Student: What is the starting design, and how does it sit on its target?

Tutor: It is a 94-residue minibinder against a ubiquitin-like domain-containing protein from Oscillospiraceae. All structures and changes in binding here are predictions, not measurements.

Student: So these are the two chains.

Target: MVISMKKISVAVTVPALGNIYDFIVPDSLSVAHVQQLMARILCSEYGVQQGAEELSLFDKADGTVLRQECSFRQLGITDGAQLVLM

Starting binder: GVKVEIKIEIWEAPKGNLVALVTIRIEVVTDDEEIKKKIKELLEEKAEELEKILKEEGFEIKAVKIIPLPMKRDGKPIFNPGLYIMAVKEKEKN

Structure prediction before any mutation:
Amino acid sequence: MVISMKKISVAVTVPALGNIYDFIVPDSLSVAHVQQLMARILCSEYGVQQGAEELSLFDKADGTVLRQECSFRQLGITDGAQLVLM
Amino acid sequence: GVKVEIKIEIWEAPKGNLVALVTIRIEVVTDDEEIKKKIKELLEEKAEELEKILKEEGFEIKAVKIIPLPMKRDGKPIFNPGLYIMAVKEKEKN
Repeated sequence: MVISMKKISVAVTVPALGNIYDFIVPDSLSVAHVQQLMARILCSEYGVQQGAEELSLFDKADGTVLRQECSFRQLGITDGAQLVLM
Repeated sequence: GVKVEIKIEIWEAPKGNLVALVTIRIEVVTDDEEIKKKIKELLEEKAEELEKILKEEGFEIKAVKIIPLPMKRDGKPIFNPGLYIMAVKEKEKN
């Protein structure tokens, strides 16, 4: 069985760091999993400490929070999407 | 010291609605839990004030978060809390 792994680029505004970061992620991963990966990358590369309150991803287009149990594919998030992590 | 940064970003989304992201970041060198508590209380009060202002301007509040993102530097006890508000104002058609 061949499983197609599609990756999309998302632009993530992180207001705690005052910047926008580009991430390339498989669109089949859950939002919760992507948030963990983003948090780990931000910690290792930008000095963000873990142990703070859990962050959420928001769709920049309408300010709605992305459901953590859904994948980007299930939510219809496509390449070039603009998000906020806060 | 105390350092305070305030940023207000407003953009027009593809559907024509306005989206606002308000950011207040505070940086203070302290490990005093009473001082940290007072700073969090101040941010909570400021959040209520900012929510009122945004609502008066026609925005609907989507999220209000107070999140400490502590960054340790040179062994100093830095407390770095932030207030983040996401709000949306629909273009004049309901």

Tutor: Yes, and the binder presents its β-sheet. Its Met86 lies against the target's Phe58, Gly63, Val84 and Met86, while its Tyr84 covers the target's Pro15, Ala16 and Met86. The binder's Trp11, Arg25 and Lys65 supply hydrogen bonds. Each variant is built on the best design so far, the incumbent, and compared with it.

Student: Take the binder mutations Lys65Met, Pro70Asn and Met86Lys together. Lys65 hydrogen-bonds to the target's Ser56 and Met86 backbone, Pro70 grazes target Gly47 and Gln49, and Met86 occupies the patch around target Phe58.

Tutor: That variant ranks far worse, with no reliable pose. Losing the lysine's hydrogen bonds and putting charge in a greasy patch could both hurt, but their effects can't be separated.

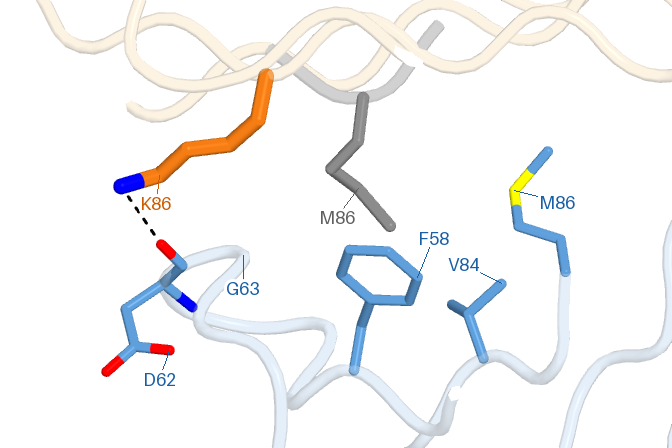
Met86Lys, with the old side chain in gray, the new one in orange, and the target's Phe58, Asp62, Gly63, Val84 and Met86 in blue. Dashes in these pictures mark polar contacts in a single prediction; the text counts only contacts that most of the models share.

Student: What about Val19Ile, Met71Phe and Tyr84Trp? Val19 skims the target's Lys60 and Ala61, Met71 skims its Tyr46, Gly47 and Gln49, and Tyr84 rests on its Pro15, Ala16 and Met86.

Tutor: They rank worse, and the placement is uncertain. All three add bulk, so crowding is plausible, perhaps where the tyrosine was already in close contact.

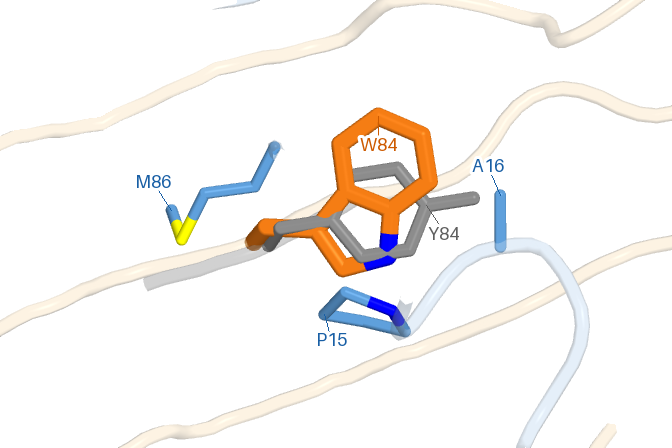
Tyr84Trp beside the target's Pro15, Ala16 and Met86.

Student: The binder's Ala63 touches the target's Phe58. How does Ala63Arg fare?

Tutor: It is predicted to weaken binding greatly. No dependable pose emerges, but a long, charged side chain probably fits poorly where a methyl group meets the ring.

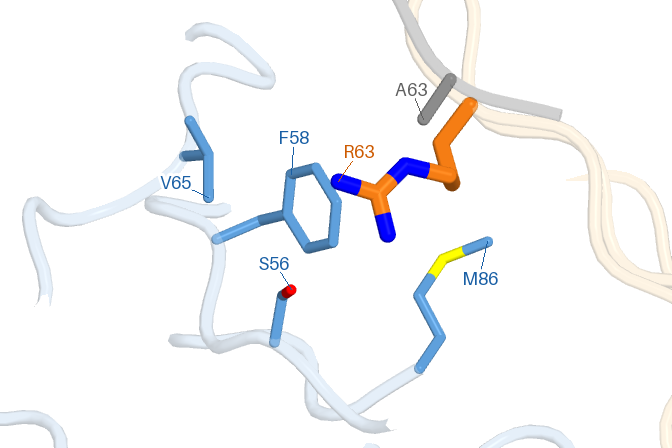
Ala63Arg near the target's Ser56, Phe58, Val65 and Met86.

Student: And Lys62Glu, where the lysine only brushes the target's Gly63?

Tutor: The ranking is essentially unchanged, so the incumbent stays. Glutamate brushes target Gly63 and Thr64, and such a peripheral position seems to accept either charge.

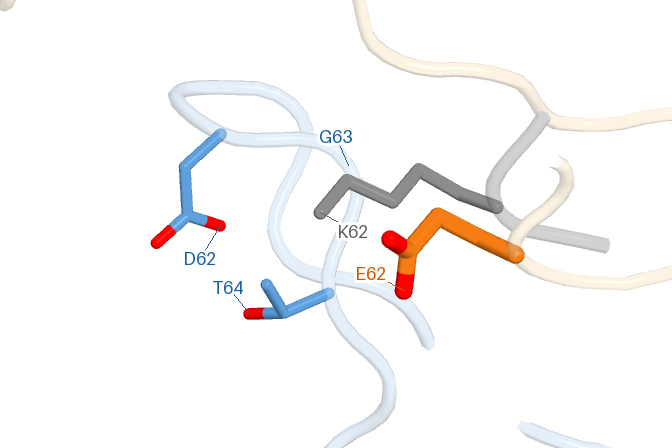
Lys62Glu with the target's Asp62, Gly63 and Thr64.

Student: Now Leu21Phe, Val29Glu and Pro70Leu. Leu21 leans on the target's Pro15, Val29 has no steady partner, and Pro70 is just within reach of target Gly47 and Gln49.

Tutor: This ranks about level and isn't kept. Phe21 adds the target's Val84 and Met86, Glu29 stays clear, and Leu70 forms backbone hydrogen bonds with target Gln49 and Gln50. However, the binder's Met86 loses target Val84, so gains and losses may cancel.

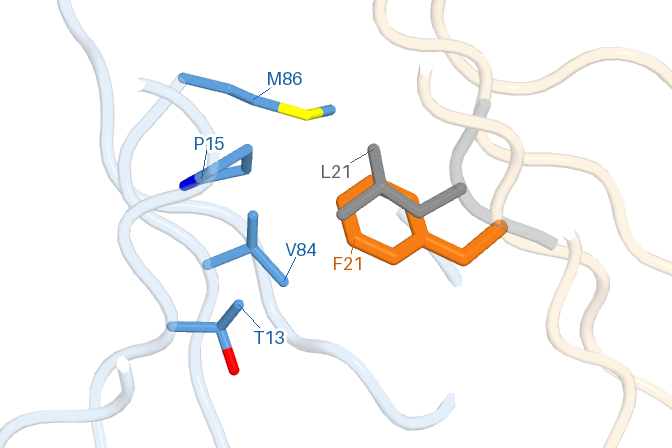
Leu21Phe among the target's Thr13, Pro15, Val84 and Met86.

Student: What does Lys65Tyr do, given the lysine's bonds to the target's Ser56 and Met86 backbone?

Tutor: Predicted binding weakens, and the model can't place the binder with confidence. A rigid ring probably can't reproduce the bonds of lysine's flexible, charged tip.

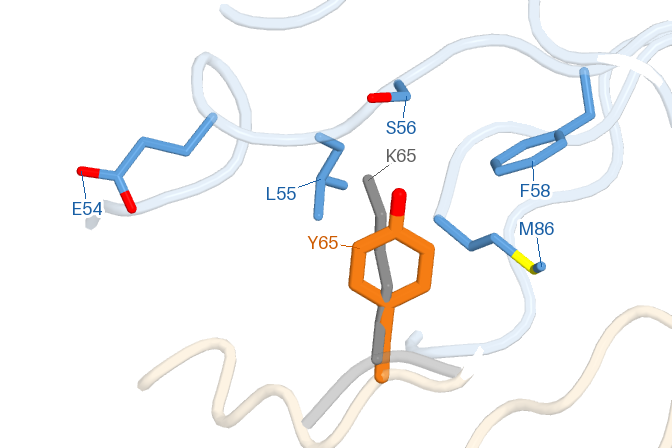
Lys65Tyr near the target's Glu54, Leu55, Ser56, Phe58 and Met86.

Student: The binder's Leu69 nestles against the target's Ala16 and Ala52. What happens with Leu69Phe?

Tutor: It ranks much the same, and leucine stays. The ring keeps target Ala16 and trades Ala52 for Leu17 and Val48, apparently an even exchange of nonpolar contacts.

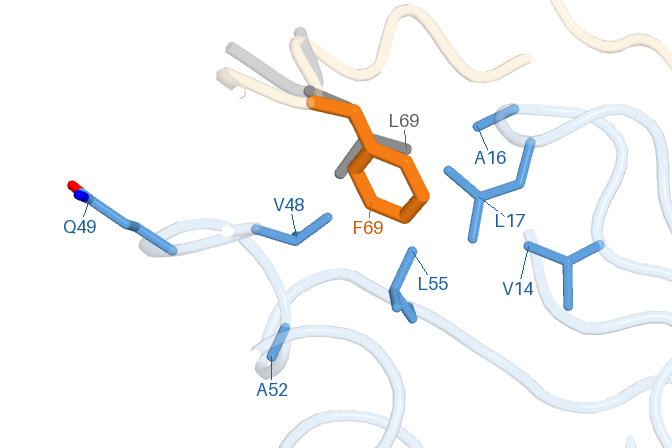
Leu69Phe with nearby target residues, including Ala16, Leu17, Val48 and Ala52.

Student: And Pro70Leu alone, replacing the proline that grazes the target's Gly47 and Gln49?

Tutor: It ranks far better and becomes the incumbent. Leu70 pairs its backbone with target Gln49 and Gln50 and rests against Gln50. Proline has no backbone NH to donate, so replacing it probably lets this strand join the target's loop. The binder's Arg25, Ile67 and Leu69 also gain contacts, though its Leu21 loses target Pro15. Leu21Phe, Val29Glu or both evidently masked this benefit earlier.

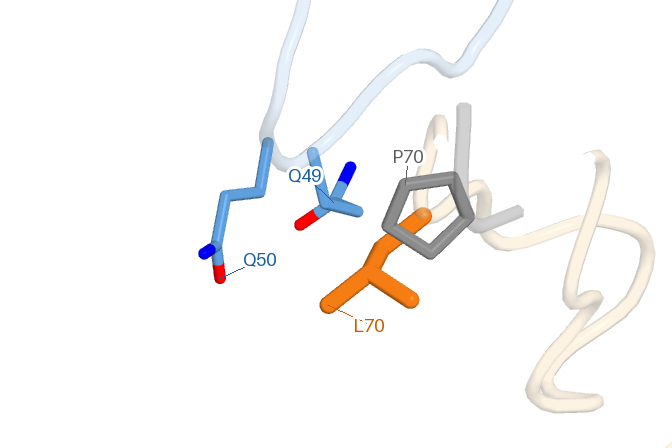
Pro70Leu beside the target's Gln49 and Gln50.

Student: What of Ile10Val, Leu42Phe and Ile66Val? None of those binder residues steadily touches the target.

Tutor: Together they are predicted to strengthen binding, and all three join Leu70 in the new incumbent. The replacements don't touch the target either, so contacts don't explain it. The binder's internal packing may improve, but no single mutation can take the credit.

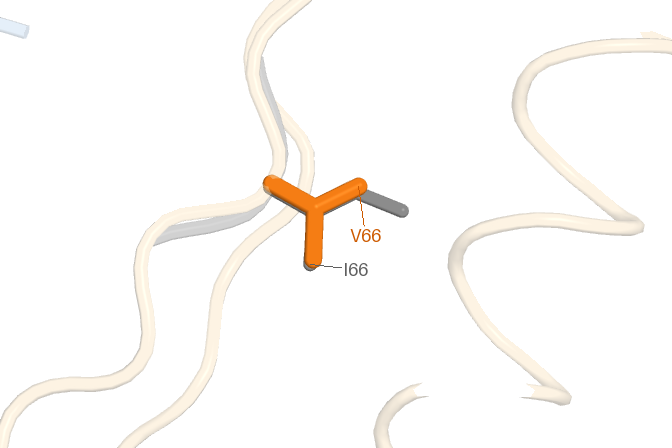
Ile66Val, with no target residue close enough to draw.

Student: Consider Ala63Lys, Lys72Leu and Met86Gln. Ala63 and Met86 both meet the target's Phe58, while Lys72 bonds through its backbone to target Gly47 and lies along Gln49.

Tutor: The variant ranks far worse. Leu72 keeps the old contacts, but Lys63 leaves target Phe58, and Gln86 swaps its nonpolar packing for a hydrogen bond to the target's Gly63 backbone. Uncovering that patch is the likely cost.

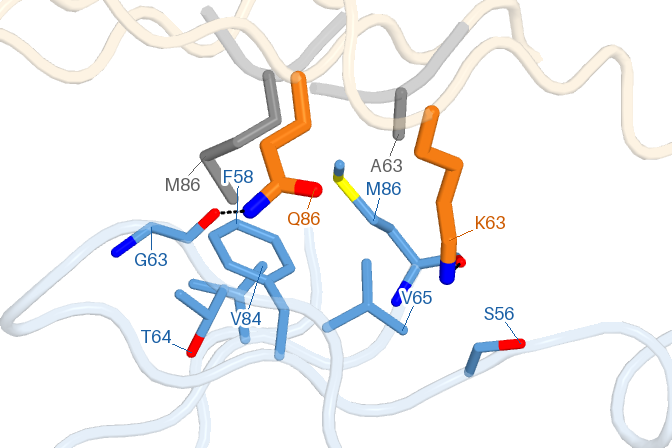
Met86Gln and Ala63Lys around the target's Ser56, Phe58, Gly63, Val84 and Met86.

Student: In the incumbent, Leu69 contacts the target's Ala16, Val48 and Gly51. How about Leu69Ala?

Tutor: Expect much weaker binding. Alanine touches only target Gln50, and the binder's Ile67 loses target Glu54 and Leu55. Since phenylalanine was tolerated earlier, this site seems to need nonpolar bulk.

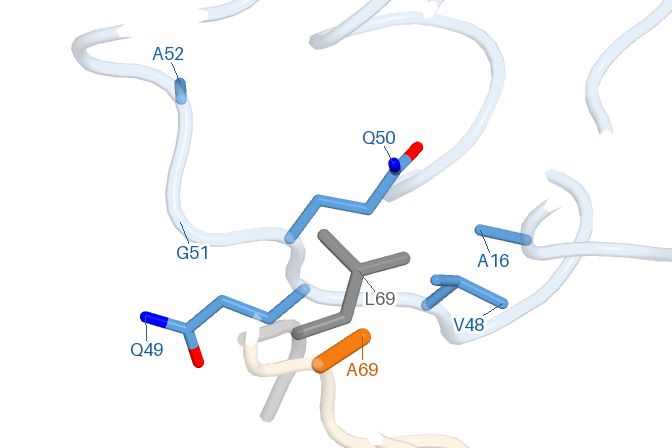
Leu69Ala near the target's Ala16, Val48, Gln50, Gly51 and Ala52.

Student: And Leu18Lys, at a binder position with no lasting target contact?

Tutor: The ranking hardly moves, so it isn't adopted. Lysine also stays off the target, and the contacts gained and lost elsewhere seem to balance.

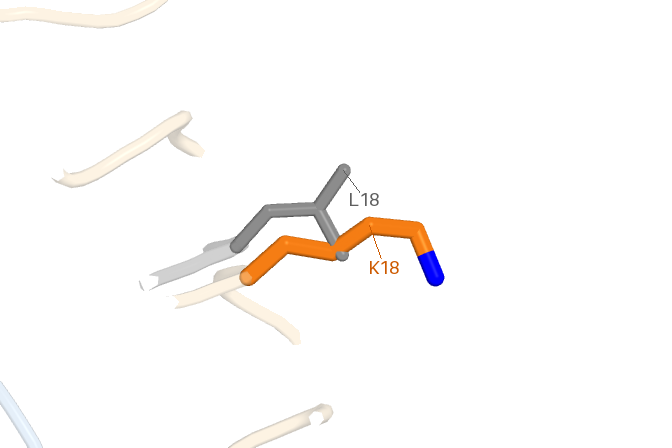
Leu18Lys, with no target residue near enough to show.

Student: Leu70 has those backbone bonds to the target's Gln49 and Gln50, and lies against Gln50. What does Leu70Lys do?

Tutor: It ranks far below the incumbent. Lysine rests on target Gln49 without the backbone bonds, and the binder's Ile67 and Leu69 lose contacts. So having a backbone NH isn't enough; the side chain probably helps hold the strand in place.

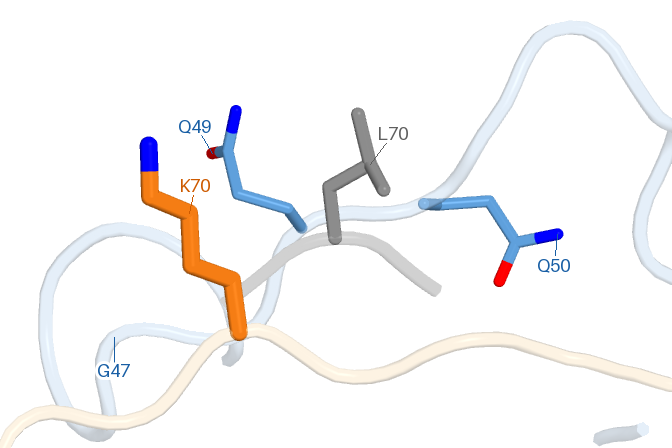
Leu70Lys with the target's Gly47, Gln49 and Gln50.

Student: Then Lys62Gly, Met71Thr and Lys72His? Lys62 skims the target's Asp62 to Thr64, Met71 now contacts its Leu17, Gly47 and Val48, and Lys72 meets its Gly47 and Gln49.

Tutor: The combination is predicted to weaken binding. His72 adds a hydrogen bond to target Gln49, but Thr71 retains only Val48 and Gly62 loses touch. The binder's Arg25 and Asn80 also lose bonds to target Pro15 and Ala16, respectively. The shorter reach at 71 may contribute, though it isn't isolated.

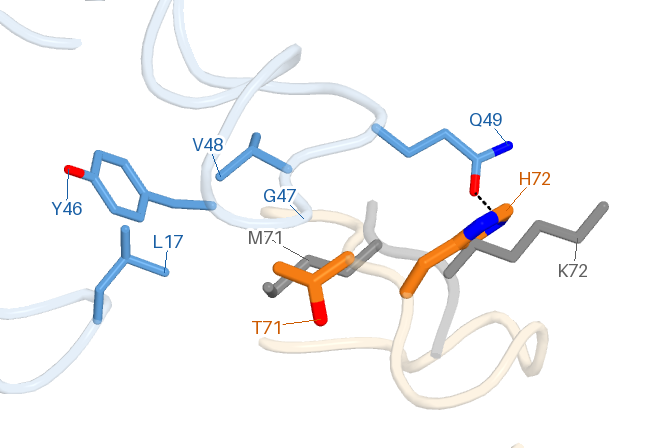
Met71Thr and Lys72His by the target's Leu17, Tyr46, Gly47, Val48 and Gln49.

Student: How does Leu70Ser compare, in place of the leucine paired with the target's Gln49 and Gln50?

Tutor: It ranks worse. Serine keeps the backbone bonds but loses the packing against target Gln50, and the binder's Leu69 slips off target Ala16 and Val48. Leucine seems to supply both pairing and packing.

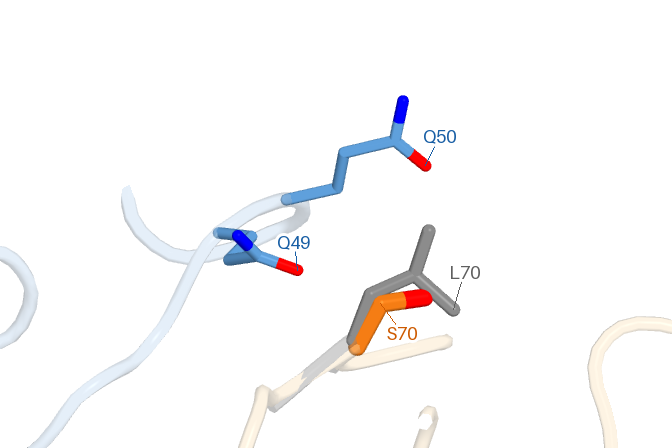
Leu70Ser beside the target's Gln49 and Gln50.

Student: What about Pro14Val, Ile67His and Met86Tyr? Pro14 touches the target's Ala61, Ile67 its Glu54 and Leu55, and Met86 the patch around its Phe58.

Tutor: Predicted binding weakens sharply. His67 bonds to the target's Gly51 backbone, and Tyr86 to that of Asp59 and Lys60. Yet Tyr86 leaves target Phe58, Val14 loses Ala61, and the binder's Lys65 loses its bond to target Ser56. The new bonds apparently don't repay the disturbed fit.

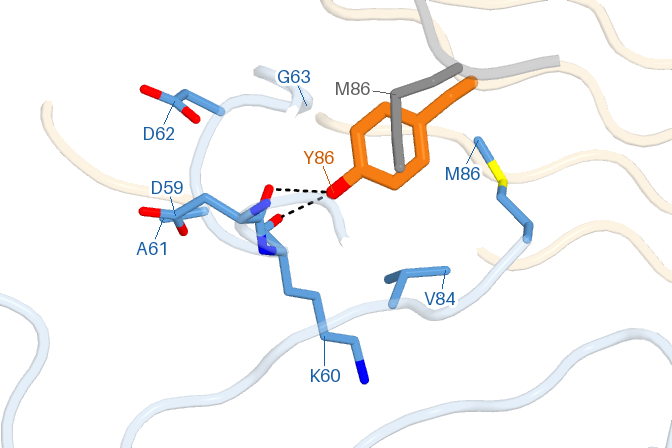
Met86Tyr with nearby target residues, including Asp59, Lys60, Gly63, Val84 and Met86.

Student: Take Leu21Phe, Leu69Ala and Tyr84Leu. Leu21 now touches the target's Val84, Leu69 its Ala16, Val48 and Gly51, and Tyr84 its Pro15, Ala16 and Met86.

Tutor: This ranks far worse, without a trustworthy pose. Leu69Ala was very costly alone and could account for it, so we learn little about the other two.

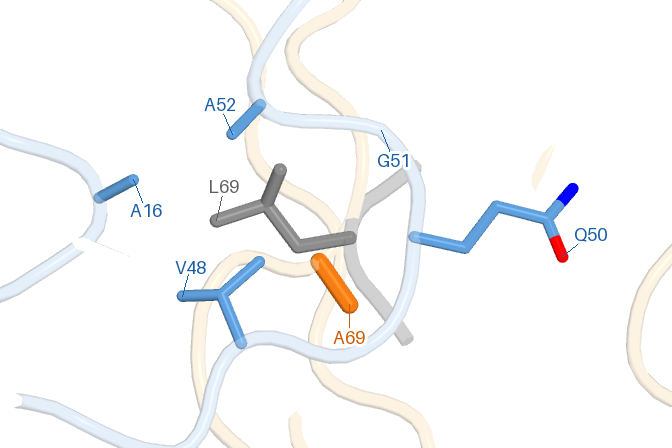
Leu69Ala, with the variant laid onto the earlier design's pose, near the target's Ala16, Val48, Gln50, Gly51 and Ala52.

Student: And Arg25Ser, Lys65Tyr and Met86Arg? Arg25 bonds to the target's backbone at Pro15 and Ala16, Lys65 to its Glu54, Ser56 and Met86, and the binder's Met86 covers target Phe58.

Tutor: They are predicted to weaken binding greatly, and no convincing pose forms. Lys65Tyr already hurt alone. Removing arginine's bonds at 25 and placing charge at 86 plausibly add to the damage.

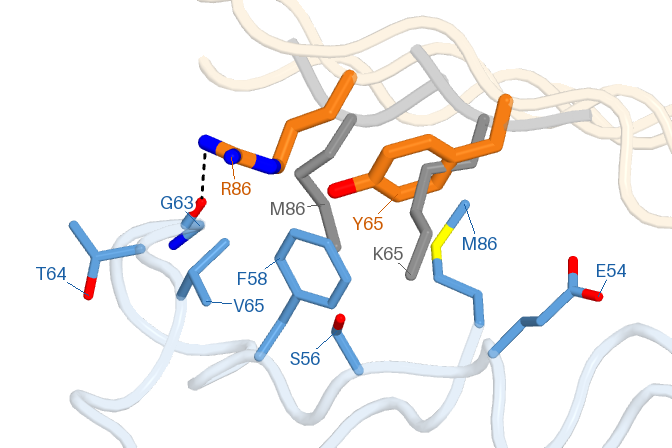
Met86Arg and Lys65Tyr near the target's Glu54, Ser56, Phe58, Gly63 and Met86.

Student: What does Met86Asn do by itself? The methionine spans the target's Phe58, Gly63, Val84 and Met86.

Tutor: It ranks far worse. Asparagine still touches target Phe58 and bonds to the Gly63 backbone, but no longer reaches target Val84 or Met86. The patch seems to need methionine's nonpolar length.

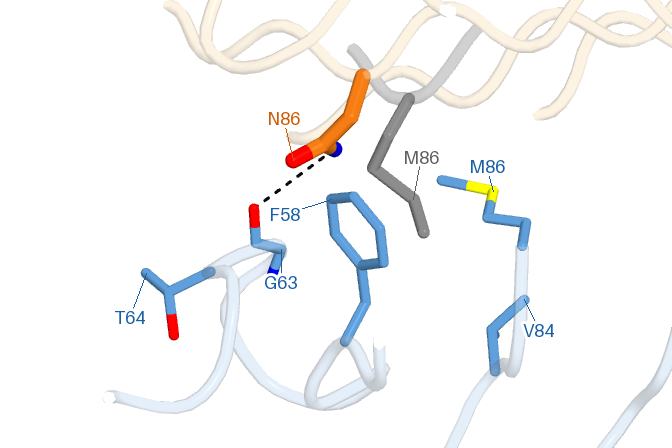
Met86Asn among the target's Phe58, Gly63, Thr64, Val84 and Met86.

Student: Which design is best overall?

Tutor: The one carrying Pro70Leu, Ile10Val, Leu42Phe and Ile66Val. It ranks far better than the start, and its predicted interface is confident.

Final binder: GVKVEIKIEVWEAPKGNLVALVTIRIEVVTDDEEIKKKIKEFLEEKAEELEKILKEEGFEIKAVKVIPLLMKRDGKPIFNPGLYIMAVKEKEKN

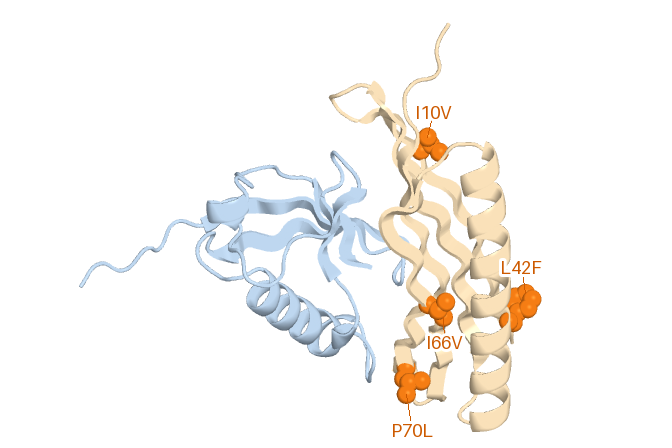
The final complex, with the target in pale blue, the binder in pale orange, and side chains that differ from the start as orange spheres.

Student: So what does this target want from a binder?

Tutor: The predictions favor a strand that pairs with the target's Gly47 to Gln50 loop through the backbone of binder residues 70 and 72. Leucine suits 70 better than proline, serine or lysine. Next door, 69 needs a large nonpolar side chain, leucine or phenylalanine, against target Ala16 and Val48.

They also favor methionine at binder position 86, over the target's Phe58, Val84 and Met86, with a small alanine at 63 and lysine at 65 bonding to target Ser56 and nearby backbone. The binder's Arg25, Met71 and Tyr84 look worth keeping, though they were changed only in combinations. Binder positions 18 and 62 appear more forgiving.

Avoid long, charged side chains at 63, tyrosine at 65, shrinking 69 to alanine, and polar replacements at 86. In these models, a new hydrogen bond doesn't make up for lost nonpolar packing.